# Designing a minibinder for a Bacillota MPN domain-containing protein

The target is an MPN domain-containing protein from Bacillota.

Target sequence: MNSIDVVGIRLVKEREFLCEKSIRTPLDAVEVLANELKFLDREILMTLNMNSKNKIINAHVCSIGSANMGIVDPKSVFKSALLSGANRVMIIHNHPSGDCTPSQEDIDVTNLLIKGGRILEIEVLDHIVIGENEYYSIVGDRQEKYTEINNTDNLQNSYESLELCENNDKKNWLEEDVMEMII

Starting binder: SETIDDYEPGTEAYRAFLKRSLKRKKGNLKYIAREYEAIDDKRIKSFYAFIMNVLKADIARVKWLLRQ

Structure prediction before any mutation:
Amino acid sequence: MNSIDVVGIRLVKEREFLCEKSIRTPLDAVEVLANELKFLDREILMTLNMNSKNKIINAHVCSIGSANMGIVDPKSVFKSALLSGANRVMIIHNHPSGDCTPSQEDIDVTNLLIKGGRILEIEVLDHIVIGENEYYSIVGDRQEKYTEINNTDNLQNSYESLELCENNDKKNWLEEDVMEMII
Amino acid sequence: SETIDDYEPGTEAYRAFLKRSLKRKKGNLKYIAREYEAIDDKRIKSFYAFIMNVLKADIARVKWLLRQ
Repeated sequence: MNSIDVVGIRLVKEREFLCEKSIRTPLDAVEVLANELKFLDREILMTLNMNSKNKIINAHVCSIGSANMGIVDPKSVFKSALLSGANRVMIIHNHPSGDCTPSQEDIDVTNLLIKGGRILEIEVLDHIVIGENEYYSIVGDRQEKYTEINNTDNLQNSYESLELCENNDKKNWLEEDVMEMII
Repeated sequence: SETIDDYEPGTEAYRAFLKRSLKRKKGNLKYIAREYEAIDDKRIKSFYAFIMNVLKADIARVKWLLRQ
């Protein structure tokens, strides 16, 4: 007698890191992910999946490459976004060299992802290349430094990360205790 | 931009949103299907096919909601 498997699809939490604010600018995304990416010995591409209010739902490691240019499967970006119920995605990867200059492949895949995102109504906000002390915004076509911006951020990021990470799960207790944490 | 959650099911506004959404999605499908035929690169073509399949499923869902 034959059988038919009934299957489910699930996101599996693998790890967590400190959360940052809502993603309004390329720098916001850098502040969330730079410490996760900038010291690695290989290319890692991650996405931030976000809702329509620019709140981070989760982060997904979409590609792990060799020391040369990694191969990004653009379907992976949208598979995680669809499973997460995301309305917007931010794409971030590192160059182990520390040089944030995008390759032509980085630019080409970004354009392809933006086109697909428009069709699927999952907006690709930017693709950011993280270097040692700087990042490149491919959509903005500009390079910016980020070390200057982080000189007091560890304490502030801790308080803001608690606020961002706990928004949906801890709303009932936030009325008093969040104000104490922020101070 | 507006989403389906901005509207209460059973209202005229909800049905109007679904009809606008359906028209937009069908137009997008026609557009991307034409580009798909012109693509030679197998990886890009596979990505377009993936996008088209997601969009077709989304269209089917909107049609189903309009029948309710």

No binder here has been made or tested; structures and outcomes alike are computed predictions.

## 1. p.Ile32Glu and p.Phe47Ser

Could you say whether the binder attaches better after p.Ile32Glu and p.Phe47Ser?

Prediction: No, it attaches far less well.

In the parent sequence, our best design so far, Ile32 on helix 1 touches target Ile119, while Phe47 on helix 2 nestles among target Pro74, Lys75, Phe78, Leu112 and Gly116. The variant cannot be placed reliably. Polar replacements probably suit this greasy surface poorly, though their effects are not separated.

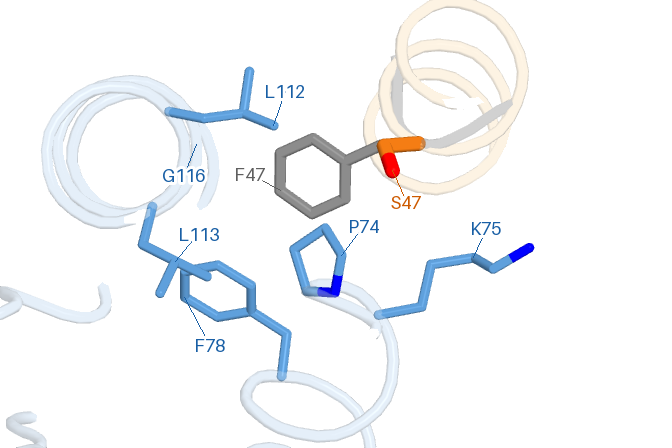
Binder p.Phe47Ser near target Pro74, Phe78 and Leu112, with the old side chain gray, the new one orange and target residues blue. Dashes in these pictures mark polar contacts in a single prediction; the description keeps to bonds found in a majority of the models.

## 2. p.Glu35Asn

Does p.Glu35Asn damage binding?

Prediction: It does; binding suffers.

Glu35, on binder helix 1, forms a salt bridge with target Lys115. Shorter, neutral asparagine finds no lasting partner. The binder shifts and its Arg43 pairs with target Glu105, apparently without making up the loss.

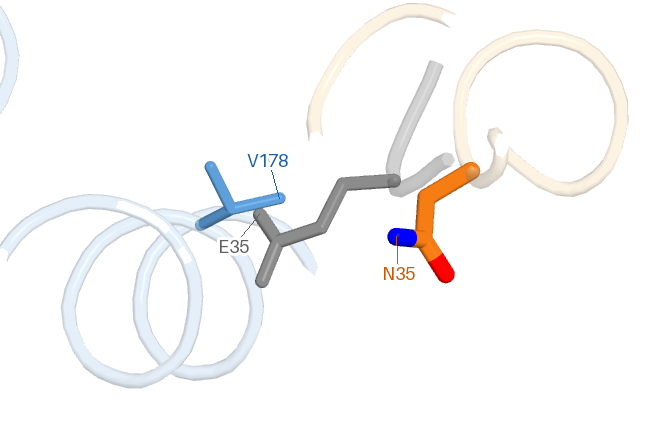
Binder p.Glu35Asn, with target Val178.

## 3. p.Phe50Arg and p.Ile51Glu

Is the variant with p.Phe50Arg and p.Ile51Glu an improvement or a regression?

Prediction: A large regression.

On binder helix 2, Phe50 lies against target Lys75, Phe78 and Lys79, and Ile51 against target Gly116, Ile119 and Leu120. With both charged, no dependable binding mode emerges. Burying charges is costly, and arginine may also repel the target's lysines.

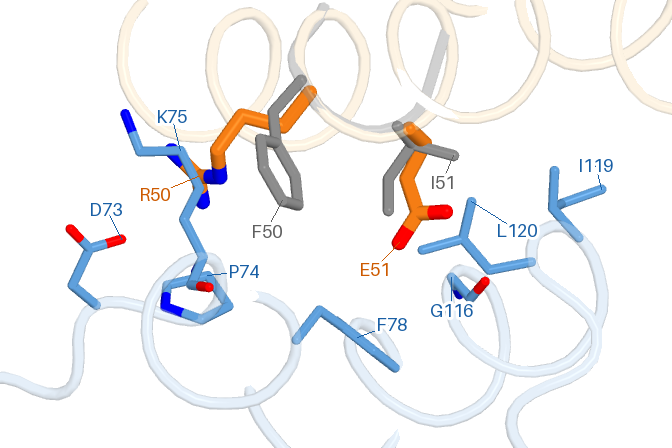
Binder p.Phe50Arg and p.Ile51Glu, with target Lys75, Phe78, Ile119 and Leu120.

## 4. p.Phe47Gln

Does p.Phe47Gln improve complementarity at the interface?

Prediction: No, binding worsens sharply.

Changing binder Phe47 alone is enough to leave the complex uncertain. Its ring sits among target Pro74, Phe78 and Leu112, where a flexible, polar amide is probably a poor substitute.

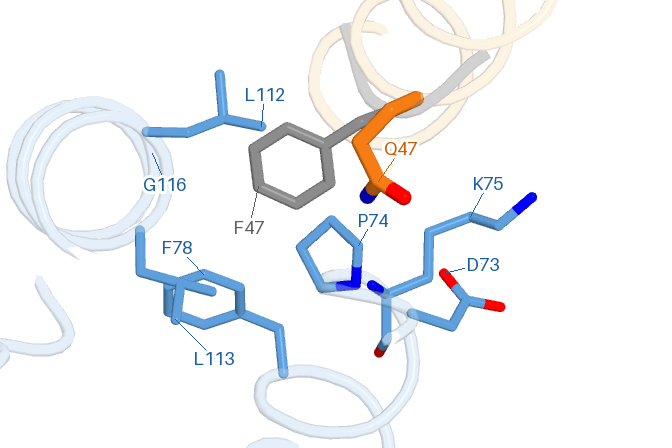
Binder p.Phe47Gln, with target Pro74, Phe78 and Leu112.

## 5. p.Ser46Tyr

After p.Ser46Tyr, would you expect the binder to attach better?

Prediction: No, it attaches much less well.

Ser46, on binder helix 2, hydrogen-bonds to target Lys75. Tyrosine keeps no persistent contact, and the binder moves. Both have a hydroxyl, but tyrosine's may sit too far out to serve.

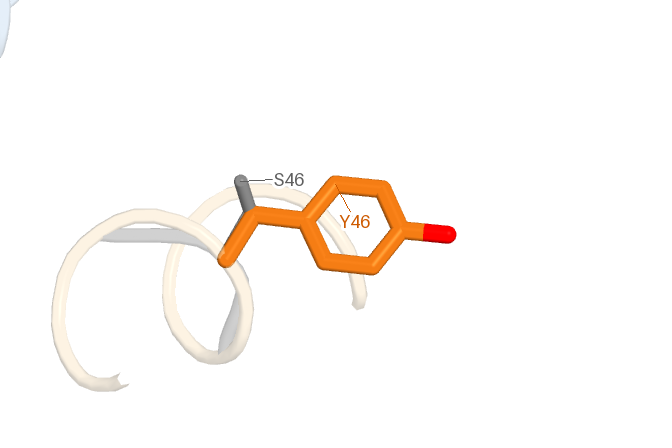
Binder p.Ser46Tyr, with no target residue near enough to draw.

## 6. p.Arg43Trp and p.Ile44Phe

Do p.Arg43Trp and p.Ile44Phe harm binding?

Prediction: They do; binding suffers badly.

On binder helix 2, position 43 trades a hydrogen bond to the backbone of target Val72 for packing against target Pro74. Position 44 touches target Leu112 before and after. The lost bond or the added bulk could be responsible, and neither mutation is isolated.

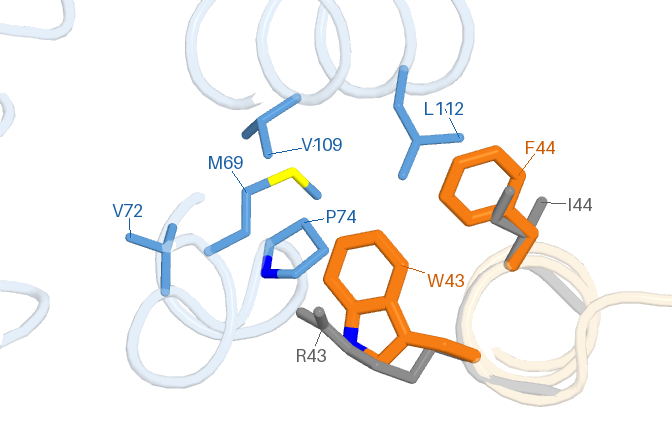
Binder p.Arg43Trp and p.Ile44Phe, with target Val72, Pro74 and Leu112.

## 7. p.Arg24Lys and p.Phe47Leu

Are p.Arg24Lys and p.Phe47Leu together a step forward or back?

Prediction: A long step back.

Arg24, on binder helix 1, forms a salt bridge with target Glu121. Lysine preserves its charge, and leucine keeps binder position 47 nonpolar, yet the variant has no trustworthy placement. Leucine may underfill the space beside target Phe78, although either mutation could contribute.

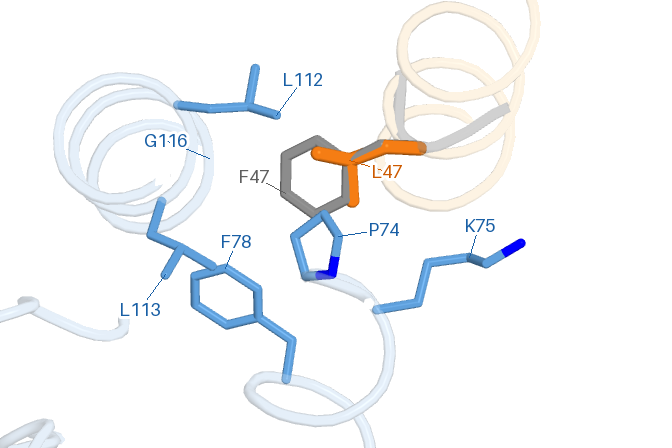
Binder p.Phe47Leu, with target Pro74, Phe78 and Leu112.

## 8. p.Val54Tyr

Does p.Val54Tyr make the surfaces fit better?

Prediction: No, binding becomes far worse.

Val54, on binder helix 2, meets target Leu82 and Leu120; tyrosine retains only Leu120. The binder shifts, and its Phe50 loses target Phe78 and Lys79. The ring seems too large here, disturbing the packing a helical turn away.

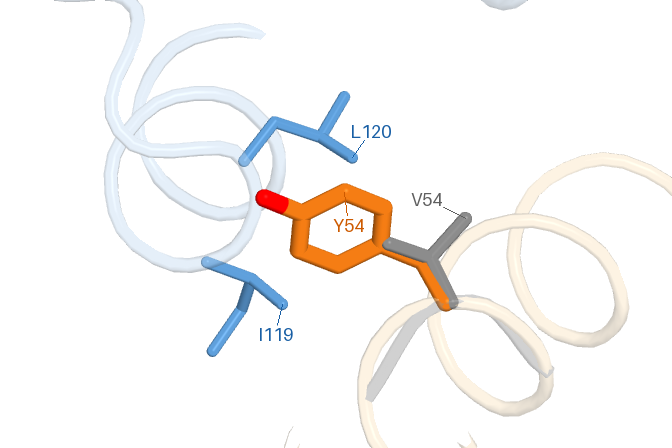
Binder p.Val54Tyr, with target Ile119 and Leu120.

## 9. p.Asn28Met

Can you tell whether p.Asn28Met helps the binder attach?

Prediction: No help; it attaches far less well.

Asn28, on binder helix 1, only grazes target Ile119. With methionine, no convincing complex forms. So faint an original contact does not explain so large a loss.

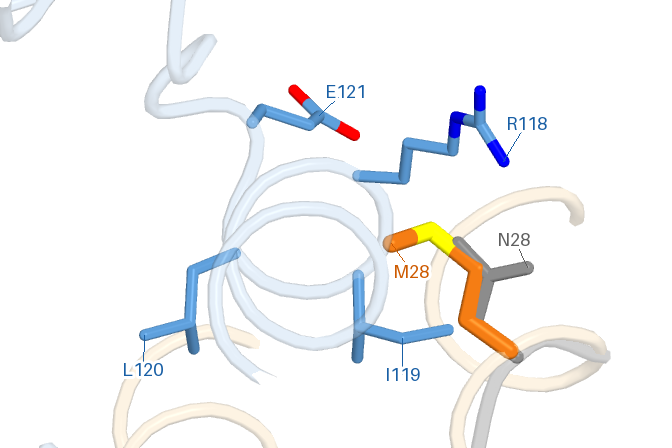
Binder p.Asn28Met, with target Arg118, Ile119, Leu120 and Glu121.

## 10. p.Phe50Tyr

Is p.Phe50Tyr damaging to binding?

Prediction: It is; binding weakens.

The binder's ring keeps target Lys75 but no longer packs against Phe78 or Lys79, perhaps because the added hydroxyl needs room or water. Binder Arg24 gains packing with target Glu121, and binder Ile51 with target Phe78, but these apparently do not compensate.

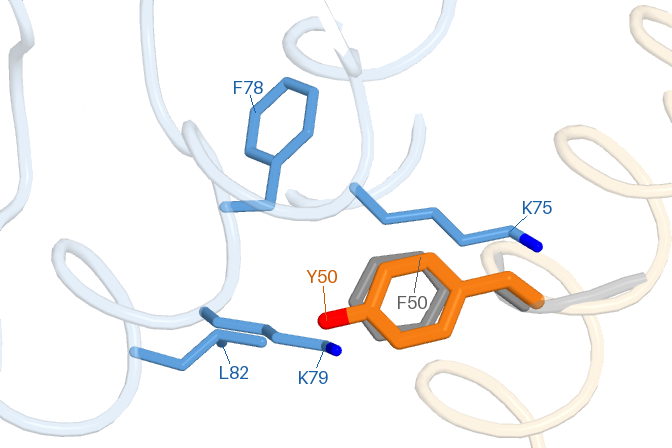
Binder p.Phe50Tyr, with target Lys75, Phe78, Lys79 and Leu82.

## 11. p.Arg43Tyr

Is p.Arg43Tyr an improvement or a regression over the parent sequence?

Prediction: An improvement.

Like arginine, binder Tyr43 hydrogen-bonds to the backbone of target Val72, and it also rests against target Pro74. A ring bearing a hydroxyl can do both jobs, which probably explains the gain; tryptophan in variant 6 supplies only the packing. The parent sequence now carries Tyr43.

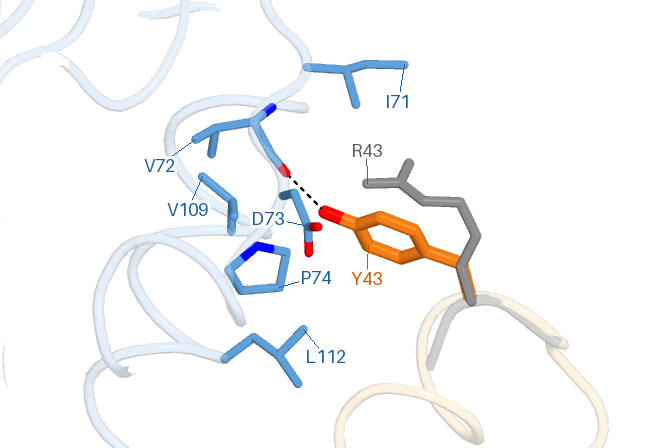
Binder p.Arg43Tyr, with target Ile71, Val72, Pro74 and Leu112.

## 12. p.Ser46Asp and p.Ile51Val

Do p.Ser46Asp and p.Ile51Val improve complementarity?

Prediction: Yes, binding improves.

Binder Asp46 replaces serine's hydrogen bond to target Lys75 with a salt bridge and packing, despite the nearby negative charge of target Asp73. Binder Val51 gives up target Gly116 but keeps Ile119 and Leu120. Binder Tyr43 and Ile44 also pick up contact with target Leu112. The charge pair, a closer fit or both may help. Both mutations join the parent sequence.

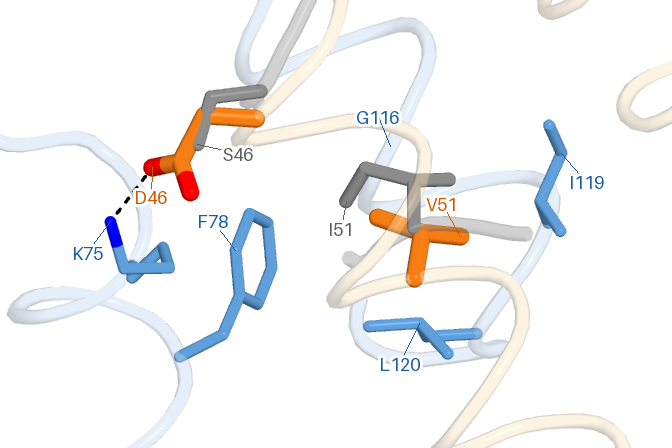
Binder p.Ile51Val and p.Ser46Asp, with target Lys75, Gly116, Ile119 and Leu120.

## 13. p.Phe17Tyr

Would you say the binder attaches better after p.Phe17Tyr?

Prediction: No, about as before.

Neither ring at this position on binder helix 1 consistently touches the target. Binder Tyr43 loses contact with target Ile71, at no evident cost. The parent sequence keeps Phe17.

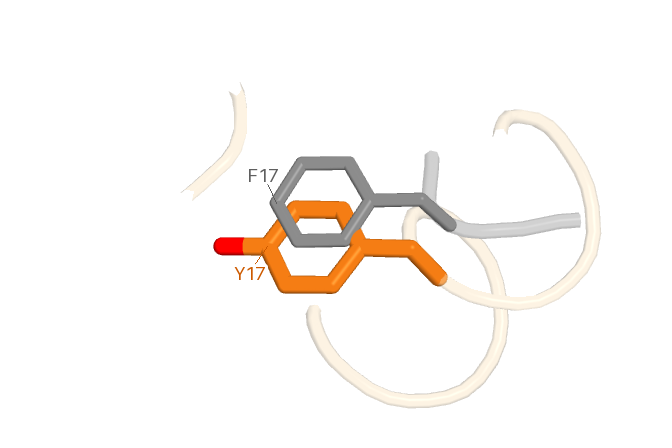
Binder p.Phe17Tyr, with no target residue close enough to show.

## 14. p.Tyr43Phe and p.Phe47Met

Do p.Tyr43Phe and p.Phe47Met impair binding?

Prediction: They do, severely.

The binder loses both the hydroxyl suited to the backbone of target Val72 and the ring beside target Phe78 and Leu112. Its position becomes uncertain. This fits the other changes to binder Phe47, but the hydroxyl's share remains unknown.

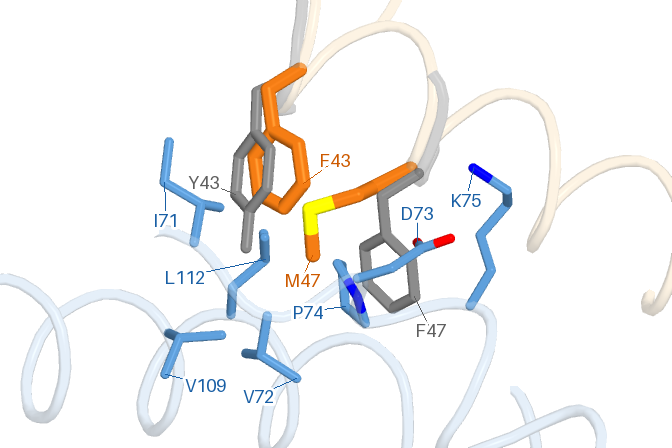
Binder p.Tyr43Phe and p.Phe47Met, with target Val72, Pro74, Lys75 and Leu112.

## 15. p.Asp5Glu

For binding, is p.Asp5Glu a gain or a loss?

Prediction: Neither; it performs on par.

This binder loop position has no stable target contact with either acid, so the extra length probably matters little. The parent sequence keeps Asp5.

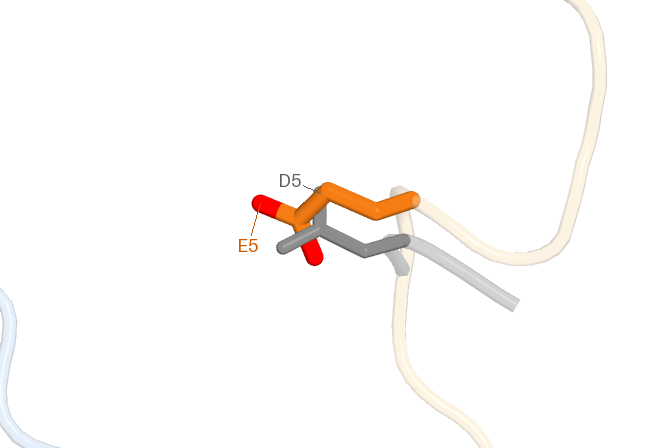
Binder p.Asp5Glu, with no target residue within drawing range.

## 16. p.Tyr31Leu and p.Val54Asn

Do p.Tyr31Leu and p.Val54Asn give a better-matched interface?

Prediction: No, binding worsens.

Tyr31, on binder helix 1, hydrogen-bonds to target Lys115 and leans on it and target Met181; leucine holds neither. Binder Asn54 merely brushes target Leu82 and Leu120, where valine packs. Binder Leu55 gains target Ile119, but binder Ile44 loses target Leu112, and binder Tyr48 its hydrogen bond to target Lys115. Either mutation may contribute, and neither is kept.

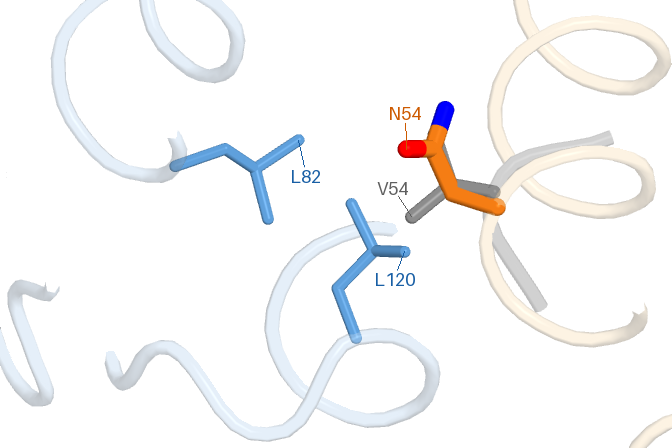
Binder p.Val54Asn, with target Leu82 and Leu120.

## What does this target want from a binder?

The best design is variant 12, carrying p.Arg43Tyr, p.Ser46Asp and p.Ile51Val. It is predicted to bind far better than the start, with a confidently modelled interface.

Final binder: SETIDDYEPGTEAYRAFLKRSLKRKKGNLKYIAREYEAIDDKYIKDFYAFVMNVLKADIARVKWLLRQ

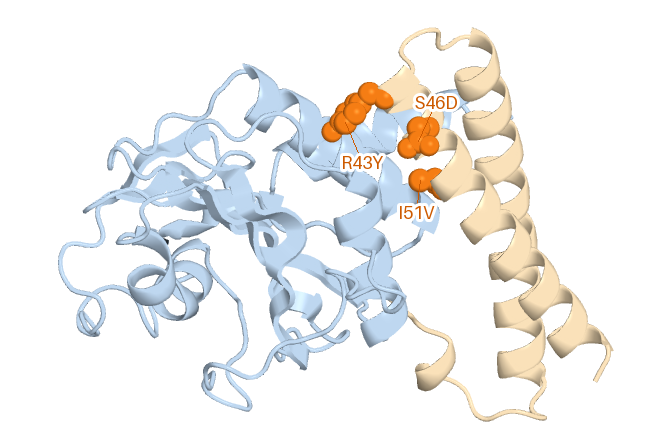
The final complex, with the target pale blue, the binder pale orange and the side chains from p.Arg43Tyr, p.Ser46Asp and p.Ile51Val as orange spheres.

The predictions favor a nonpolar face on binder helix 2: phenylalanines at 47 and 50 around target Phe78, and compact valines at 51 and 54 against target Leu82, Ile119 and Leu120. Binder Ile32, Ile44 and Tyr48 extend this packing.

Around that core, they favor binder Tyr43, which combines packing with a backbone hydrogen bond, and complementary charges. Binder Glu35 pairs with target Lys115, which also hydrogen-bonds to binder Tyr31 and Tyr48. Binder Arg24 and Lys25 pair with target Glu121. Binder Asp46, assessed only together with Val51, pairs with target Lys75.

They disfavor polar or charged residues in the binder's central contact patch, tyrosine at 46, 50 or 54, methionine at 28 and losing the charge at 35. Every variant that replaces Phe47 is predicted to bind far worse.